# Reading a nanobody interface on CsgC, one mutation at a time

A proline stands out at this site on the curli assembly protein CsgC from Pusillimonas. It sits in a glutamine-bearing loop beside strands that offer isoleucine, valine and tyrosine, and the starting nanobody meets it with two aromatic rings. All structures and outcomes here are computed, and none has been checked by experiment.

Target sequence: MNIDADIQVWLETAQRTQPQIIVPYVKSSTETTLKYVVEAHRSAAQGNSRLRQGGTIHLTADQATALGTLALTRSAQDTCEVTLTLRSADNTERKFQLPCPGFTPET

Starting nanobody: QVQLQESGGGLVQAGGSLRLSCAASGNISSVVYYGWYRQAPGKEREFVAGILDTQLLYADSVKGRFTISRDNAKNTVYLQMNSLKPEDTAVYYCAAFLLTGLKNYWGQGTQVTVSS

This is the structural model for those sequences.
Amino acid sequence: MNIDADIQVWLETAQRTQPQIIVPYVKSSTETTLKYVVEAHRSAAQGNSRLRQGGTIHLTADQATALGTLALTRSAQDTCEVTLTLRSADNTERKFQLPCPGFTPET
Amino acid sequence: QVQLQESGGGLVQAGGSLRLSCAASGNISSVVYYGWYRQAPGKEREFVAGILDTQLLYADSVKGRFTISRDNAKNTVYLQMNSLKPEDTAVYYCAAFLLTGLKNYWGQGTQVTVSS
């Protein structure tokens, strides 16, 4: 039995220079309070980076809400993925795996 | 909406130190990131150091030598530069990112010259 909330998640990038700034968003069809964890994993030949942050957030129905911000140093040909874990008050957990947005050097 | 003013640049001998300041004013409550960037003549602007909330970021070329910090009471971000090298010579720019509108603001820059 699932809660009837429709949850959408996505990533936006706001800075095209180093570091890339990524903003995860969530929108719920119903008012709800969630615990969240955002994890970013970046791998490249010269090294790896891993970021993790979390918190508790109250969502107003149908309002896009930012889940903090991530800053990543990027390089050409890195692999980069963001995992969002959302947990409702009844301990229902949902995970979303999203590729990091494309990195565009300063132009 | 956001104004950034750098200061603290100057001429210094290699091995020396400087502290740059970036005073932020205007509608700064929405700023989520401050960064320092530099541009040497004939080169592209490059990232030096940044602060996102409590996360500190450094370019590999400055790790262990430069330290970014923030004084929220003064709305000022600092870049402490130690063990300076001639290749650190550049105009240093402060930048701020606002989550609202996903927009960056830049200061006018301060010159740092490191002599051998």

Numbering runs sequentially along each chain, without an antibody scheme. Each variant is compared with the baseline, meaning the best design so far.

## Phenylalanine in place of Leu99

The binder's Leu99, in CDR3, rests against target Val23. With phenylalanine there, the variant comes out far behind in the prediction. No reliable docking emerges, so there are no new contacts to read, though the ring may be too bulky for this spot.

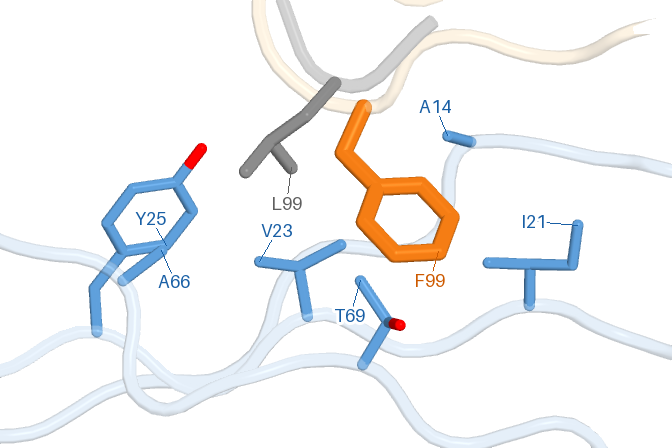
Phenylalanine in place of Leu99, overlaid on the baseline pose near target Val23, Tyr25 and Ala66, with the old side chain gray, the new one orange and target residues blue. Each close-up shows one of several predicted models, with close polar atoms joined by dashes; the text counts only contacts that most of the models share.

## Phenylalanine in place of Leu102

Also in CDR3, Leu102 touches target Glu12 and Ala14. Phenylalanine leaves the score essentially level. The ring keeps both partners and reaches target Val23 and Tyr25, while binder Leu52 loses target Leu70. Gain and loss may cancel, and the baseline stays.

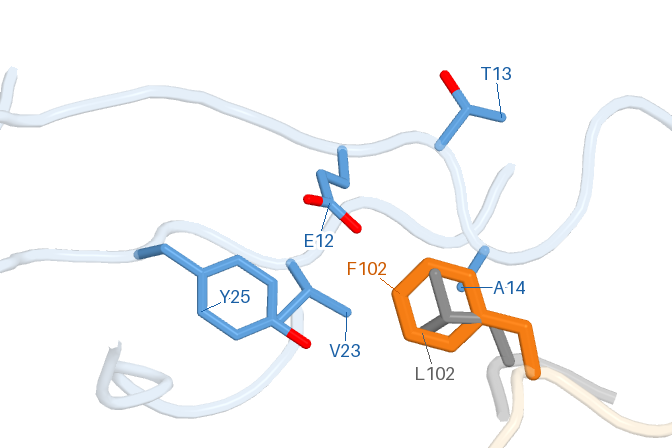
Phenylalanine in place of Leu102, with target Glu12, Ala14, Val23 and Tyr25.

## Proline in place of Tyr33

Tyr33 of CDR1 lies against target Pro19 and Ile21. The proline variant is far inferior by the score. The model cannot place it with confidence, plausibly because a broad aromatic face is gone. Proline may also strain the backbone.

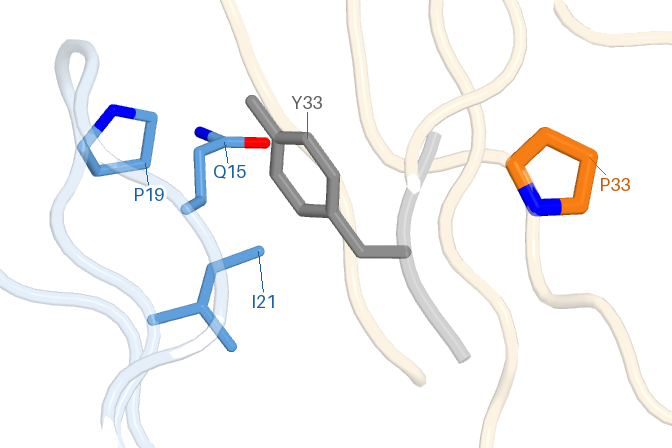
Proline in place of Tyr33, overlaid on the baseline pose beside target Pro19 and Ile21.

## Glycine in place of Leu52

In CDR2, Leu52 covers target Thr69, Leu70 and Ala71. Glycine puts the design far behind in the prediction, without a dependable pose. Removing the side chain probably uncovers that patch and loosens the loop.

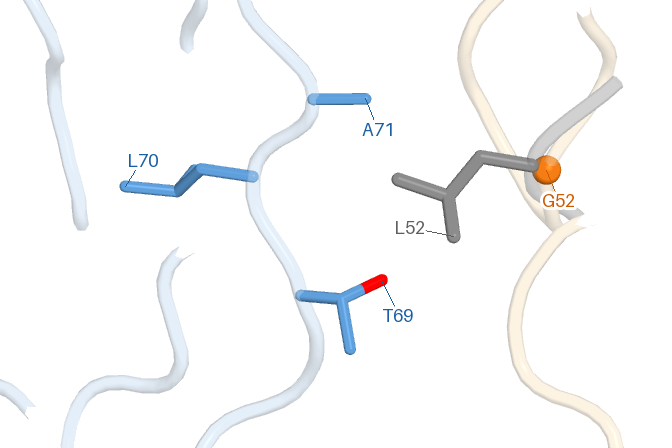
Glycine in place of Leu52, with target Thr69, Leu70 and Ala71.

## Tyrosine in place of Gln55

Gln55, another CDR2 residue, leans on target Leu51. By the score, tyrosine is far inferior, and its docking is uncertain. A ring beside a leucine sounds reasonable, but it may not fit where the slimmer glutamine does.

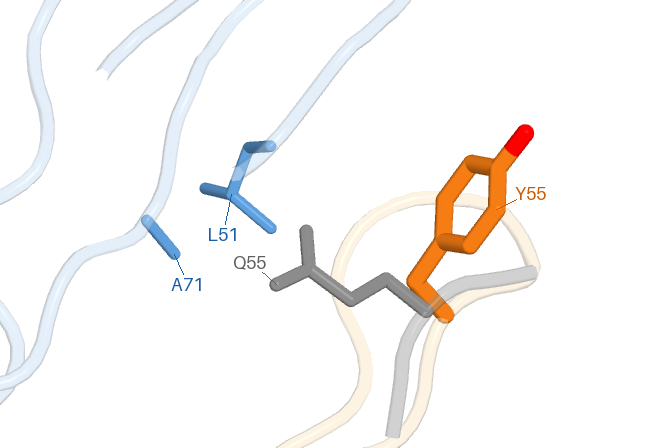
Tyrosine in place of Gln55, overlaid on the baseline pose near target Leu51 and Ala71.

## Methionine in place of Gln55

Here methionine replaces the same glutamine next to target Leu51. This variant also falls far behind in the prediction and has no trustworthy pose. Since methionine is flexible and close to glutamine in size, bulk is unlikely to be the whole explanation. Both replacements remove the amide, which may be what matters.

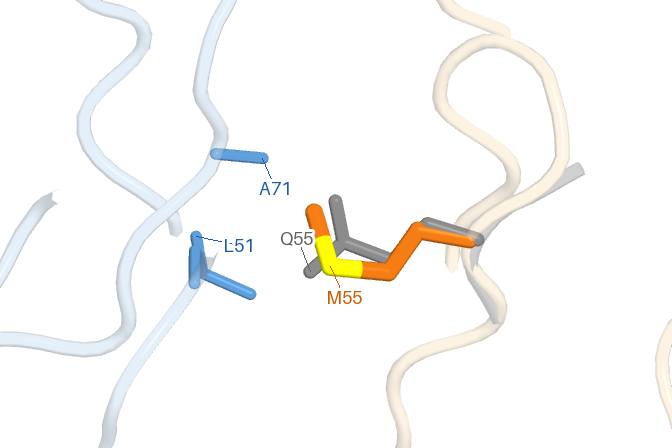
Methionine in place of Gln55, overlaid on the baseline pose near target Leu51 and Ala71.

## Phenylalanine in place of Asn104

Asn104 of CDR3 only grazes target Ala14 and Gln15. With phenylalanine, the design comes out far ahead in the prediction. The ring settles on target Ala14 and Ile21, probably burying nonpolar surface that the short, polar asparagine leaves open.

Elsewhere, binder Trp106 gains target Thr17, while binder Leu52 loses target Leu70 and binder Leu102 loses target Ala14. Phe104 is carried forward into the new baseline.

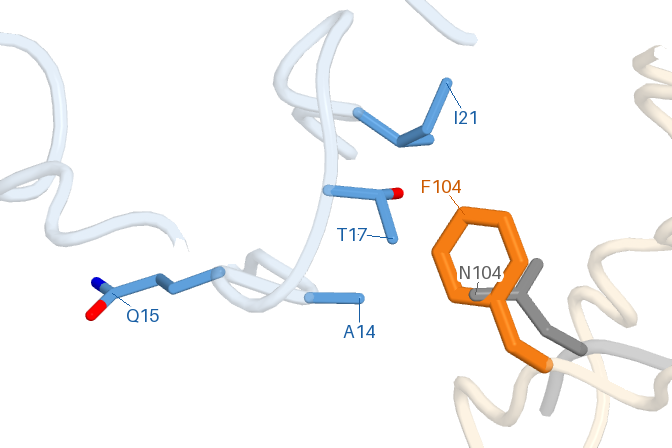
Phenylalanine in place of Asn104, with target Ala14, Gln15, Thr17 and Ile21.

## Methionine in place of Leu57

In this baseline, Leu57 of CDR2 touches target Pro19 and Ala71. Methionine makes no real difference to the score. It keeps both partners, as one might expect of a similar hydrophobic chain, although binder Tyr37 and Trp106 lose target Thr17. Leucine stays.

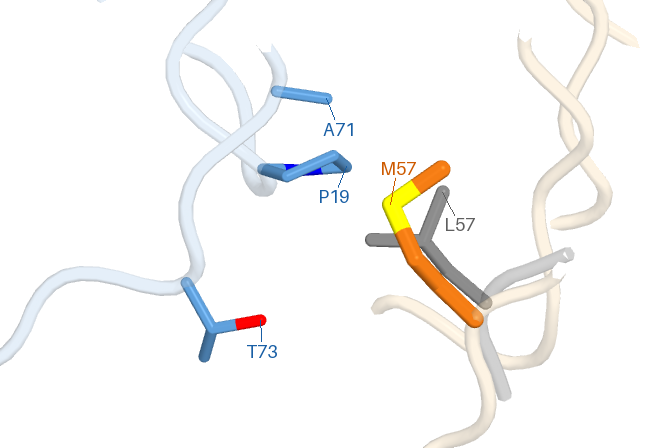
Methionine in place of Leu57, with target Pro19, Ala71 and Thr73.

## Isoleucine in place of Val32

Val32 in CDR1 meets target Thr69. Isoleucine, one carbon larger, is inferior by the score. It still meets Thr69, and binder Leu52 even regains target Leu70, so the contacts do not explain the drop.

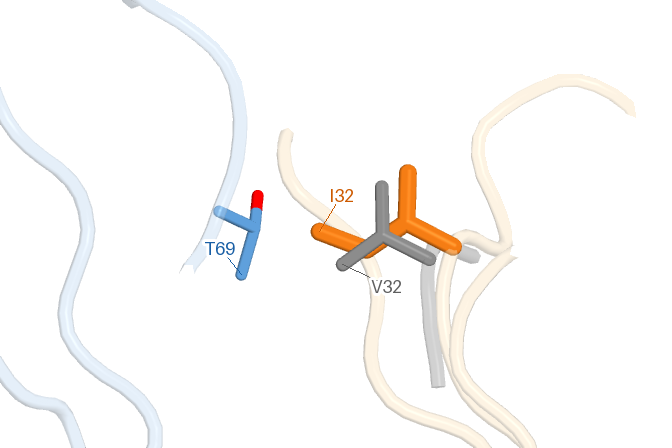
Isoleucine in place of Val32, beside target Thr69.

## Aspartate in place of Leu52

The binder's Leu52 now sits on target Thr69 and Ala71. The aspartate variant comes out behind in the prediction. Its shorter, charged side chain hardly reaches either residue. Binder Tyr33 picks up target Ala71 and binder Thr54 picks up target Gln53, while binder Tyr37 loses target Thr17. Together with glycine, this suggests that the patch needs nonpolar cover.

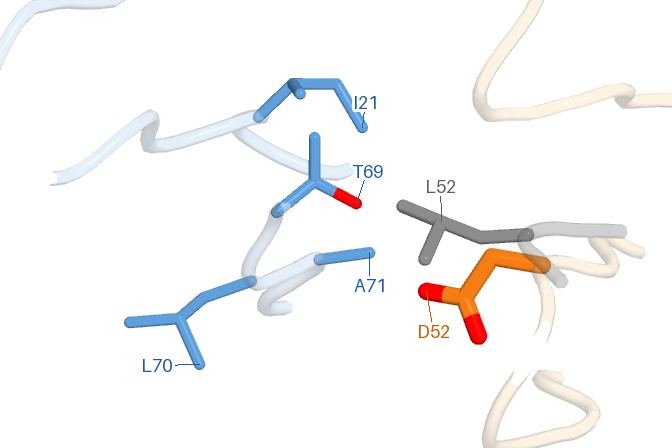
Aspartate in place of Leu52, with target Thr69, Leu70 and Ala71.

## Arginine in place of Leu57

This mutation puts a long, charged chain where Leu57 contacts target Pro19 and Ala71. The result is far inferior by the score, with no convincing pose. Methionine is tolerated here, so the likely trouble is a bulky charged tip among nonpolar partners.

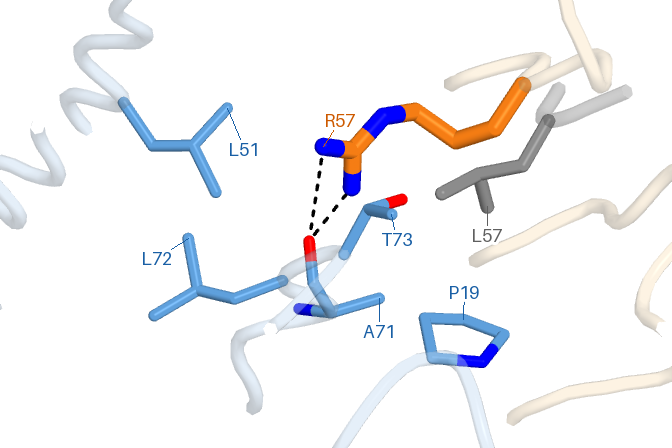
Arginine in place of Leu57, with target Pro19, Ala71 and Thr73.

## Glutamine in place of Tyr33

Glutamine replaces the binder ring that lies on target Pro19 and Ile21. The prediction places this variant far behind, and its docking is unresolved. Glutamine lacks proline's backbone constraints, so loss of the tyrosine itself is the simpler explanation for both results. Aromatic faces commonly stack well on proline.

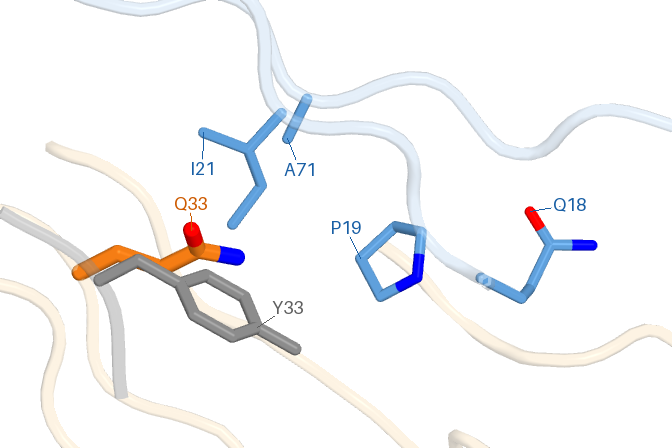
Glutamine in place of Tyr33, with target Gln18, Pro19 and Ile21.

## Tyrosine in place of Phe97

Phe97 of CDR3 contacts target Ala14, Ile21 and Val23. Tyrosine adds just a hydroxyl, and the variant is far inferior by the score. The ring keeps Ala14 and Ile21 but loses Val23. Binder Leu52 regains target Leu70, and binder Tyr37 loses target Thr17. A hydroxyl in this nonpolar cluster probably gives up water without finding a partner, or nudges the ring aside.

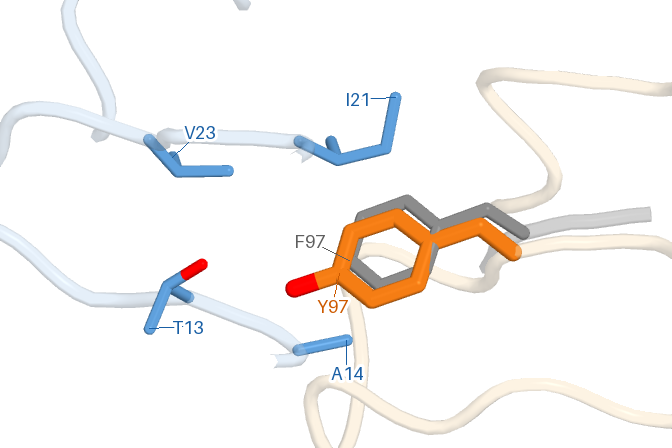
Tyrosine in place of Phe97, with target Ala14, Ile21 and Val23.

## Phenylalanine in place of Leu102, alongside Phe104

With Phe104 present, binder Leu102 touches target Glu12 and Val23. This time phenylalanine comes out ahead in the prediction. It spans target Glu12, Thr13, Ala14, Val23 and Tyr25, although binder Tyr37 loses target Thr17.

The same mutation is neutral in the starting design, so context matters. Phe104 may help position the loop, letting the larger ring recover Ala14 and extend along the strands. Phe102 joins the baseline.

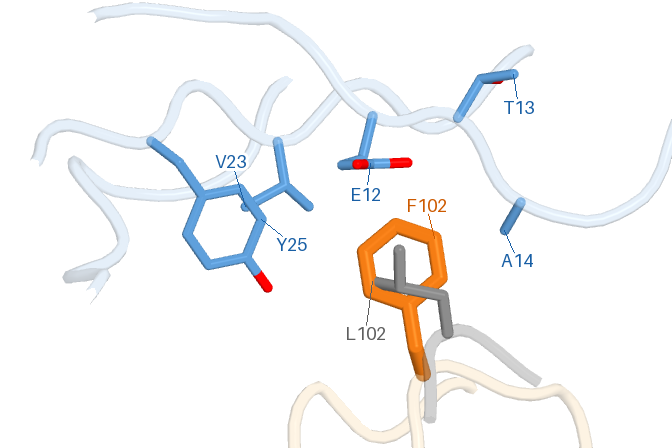
Phenylalanine in place of Leu102, with target Glu12, Thr13, Ala14, Val23 and Tyr25.

## Glutamine in place of Phe104

The binder's Phe104 now covers target Ala14, Gln15 and Ile21. Glutamine leaves the variant far behind in the prediction. It holds only Gln15, and binder Phe97 loses target Ala14, while binder Tyr37 regains target Thr17. Both amides tried here trail phenylalanine, which suggests that nonpolar surface matters more than extra length.

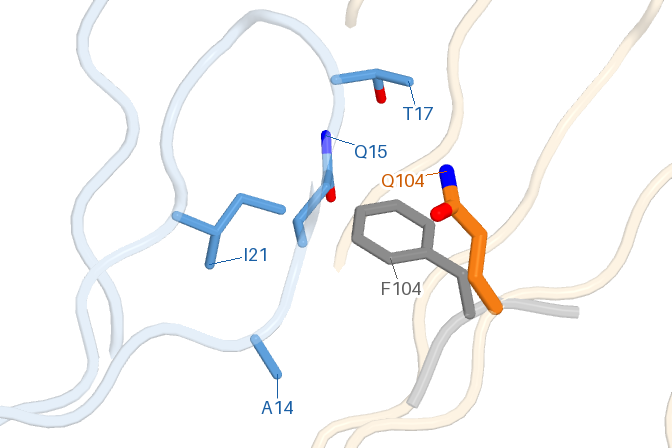
Glutamine in place of Phe104, with target Ala14, Gln15, Thr17 and Ile21.

## Phenylalanine in place of Leu99, alongside Phe102 and Phe104

Binder Leu99 still rests on target Val23. By the score, phenylalanine is again far inferior. This time there is a pose, with the ring touching target Val23 and Ala66. That added contact does not account for the decline, but a poor fit for the ring would be consistent with both backgrounds.

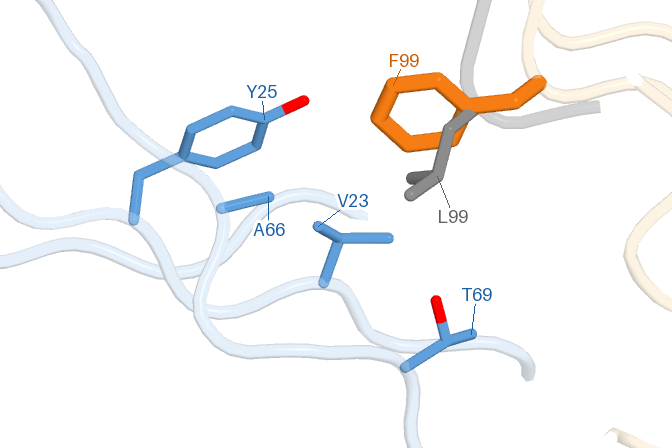
Phenylalanine in place of Leu99, with target Val23, Tyr25, Ala66 and Thr69.

## The best design overall

The best design carries phenylalanine in place of both Leu102 and Asn104. It comes out far ahead of the start in the prediction, though confidence in the modelled interface is only moderate.

Final nanobody: QVQLQESGGGLVQAGGSLRLSCAASGNISSVVYYGWYRQAPGKEREFVAGILDTQLLYADSVKGRFTISRDNAKNTVYLQMNSLKPEDTAVYYCAAFLLTGFKFYWGQGTQVTVSS

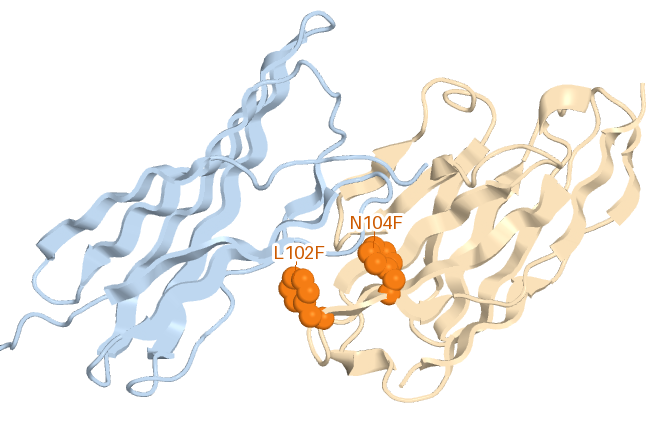
The final complex, with the target pale blue, the binder pale orange and the side chains that differ from the start as orange spheres.

## What this target wants

The predictions favor nonpolar cover over target Ala14, Ile21 and Val23. Binder Phe97 and Phe104 share Ala14 and Ile21, and Leu99 sits on Val23. Phe102 extends the cover toward target Tyr25, with a benefit seen only once Phe104 is present.

Around target Pro19, they favor tyrosine at binder position 33 and leucine or methionine at 57. In the framework, binder Phe47 also lies on Pro19, and Tyr37 hydrogen-bonds to the backbone of target Gln18, though neither is varied here.

At target Thr69 and Ala71, the preferred binder residues are Val32 and Leu52. Binder position 55 does best as glutamine, which hydrogen-bonds to the backbone of target Ala71 in the final model.

On the binder, the predictions argue against charge at 52 or 57, glycine at 52, a hydroxyl at 97, and loss of the ring at 33 or 104. They also disfavor isoleucine at 32, tyrosine or methionine at 55, and phenylalanine at 99. Added hydrophobic bulk appears to help only where the target has both surface to cover and room to take it.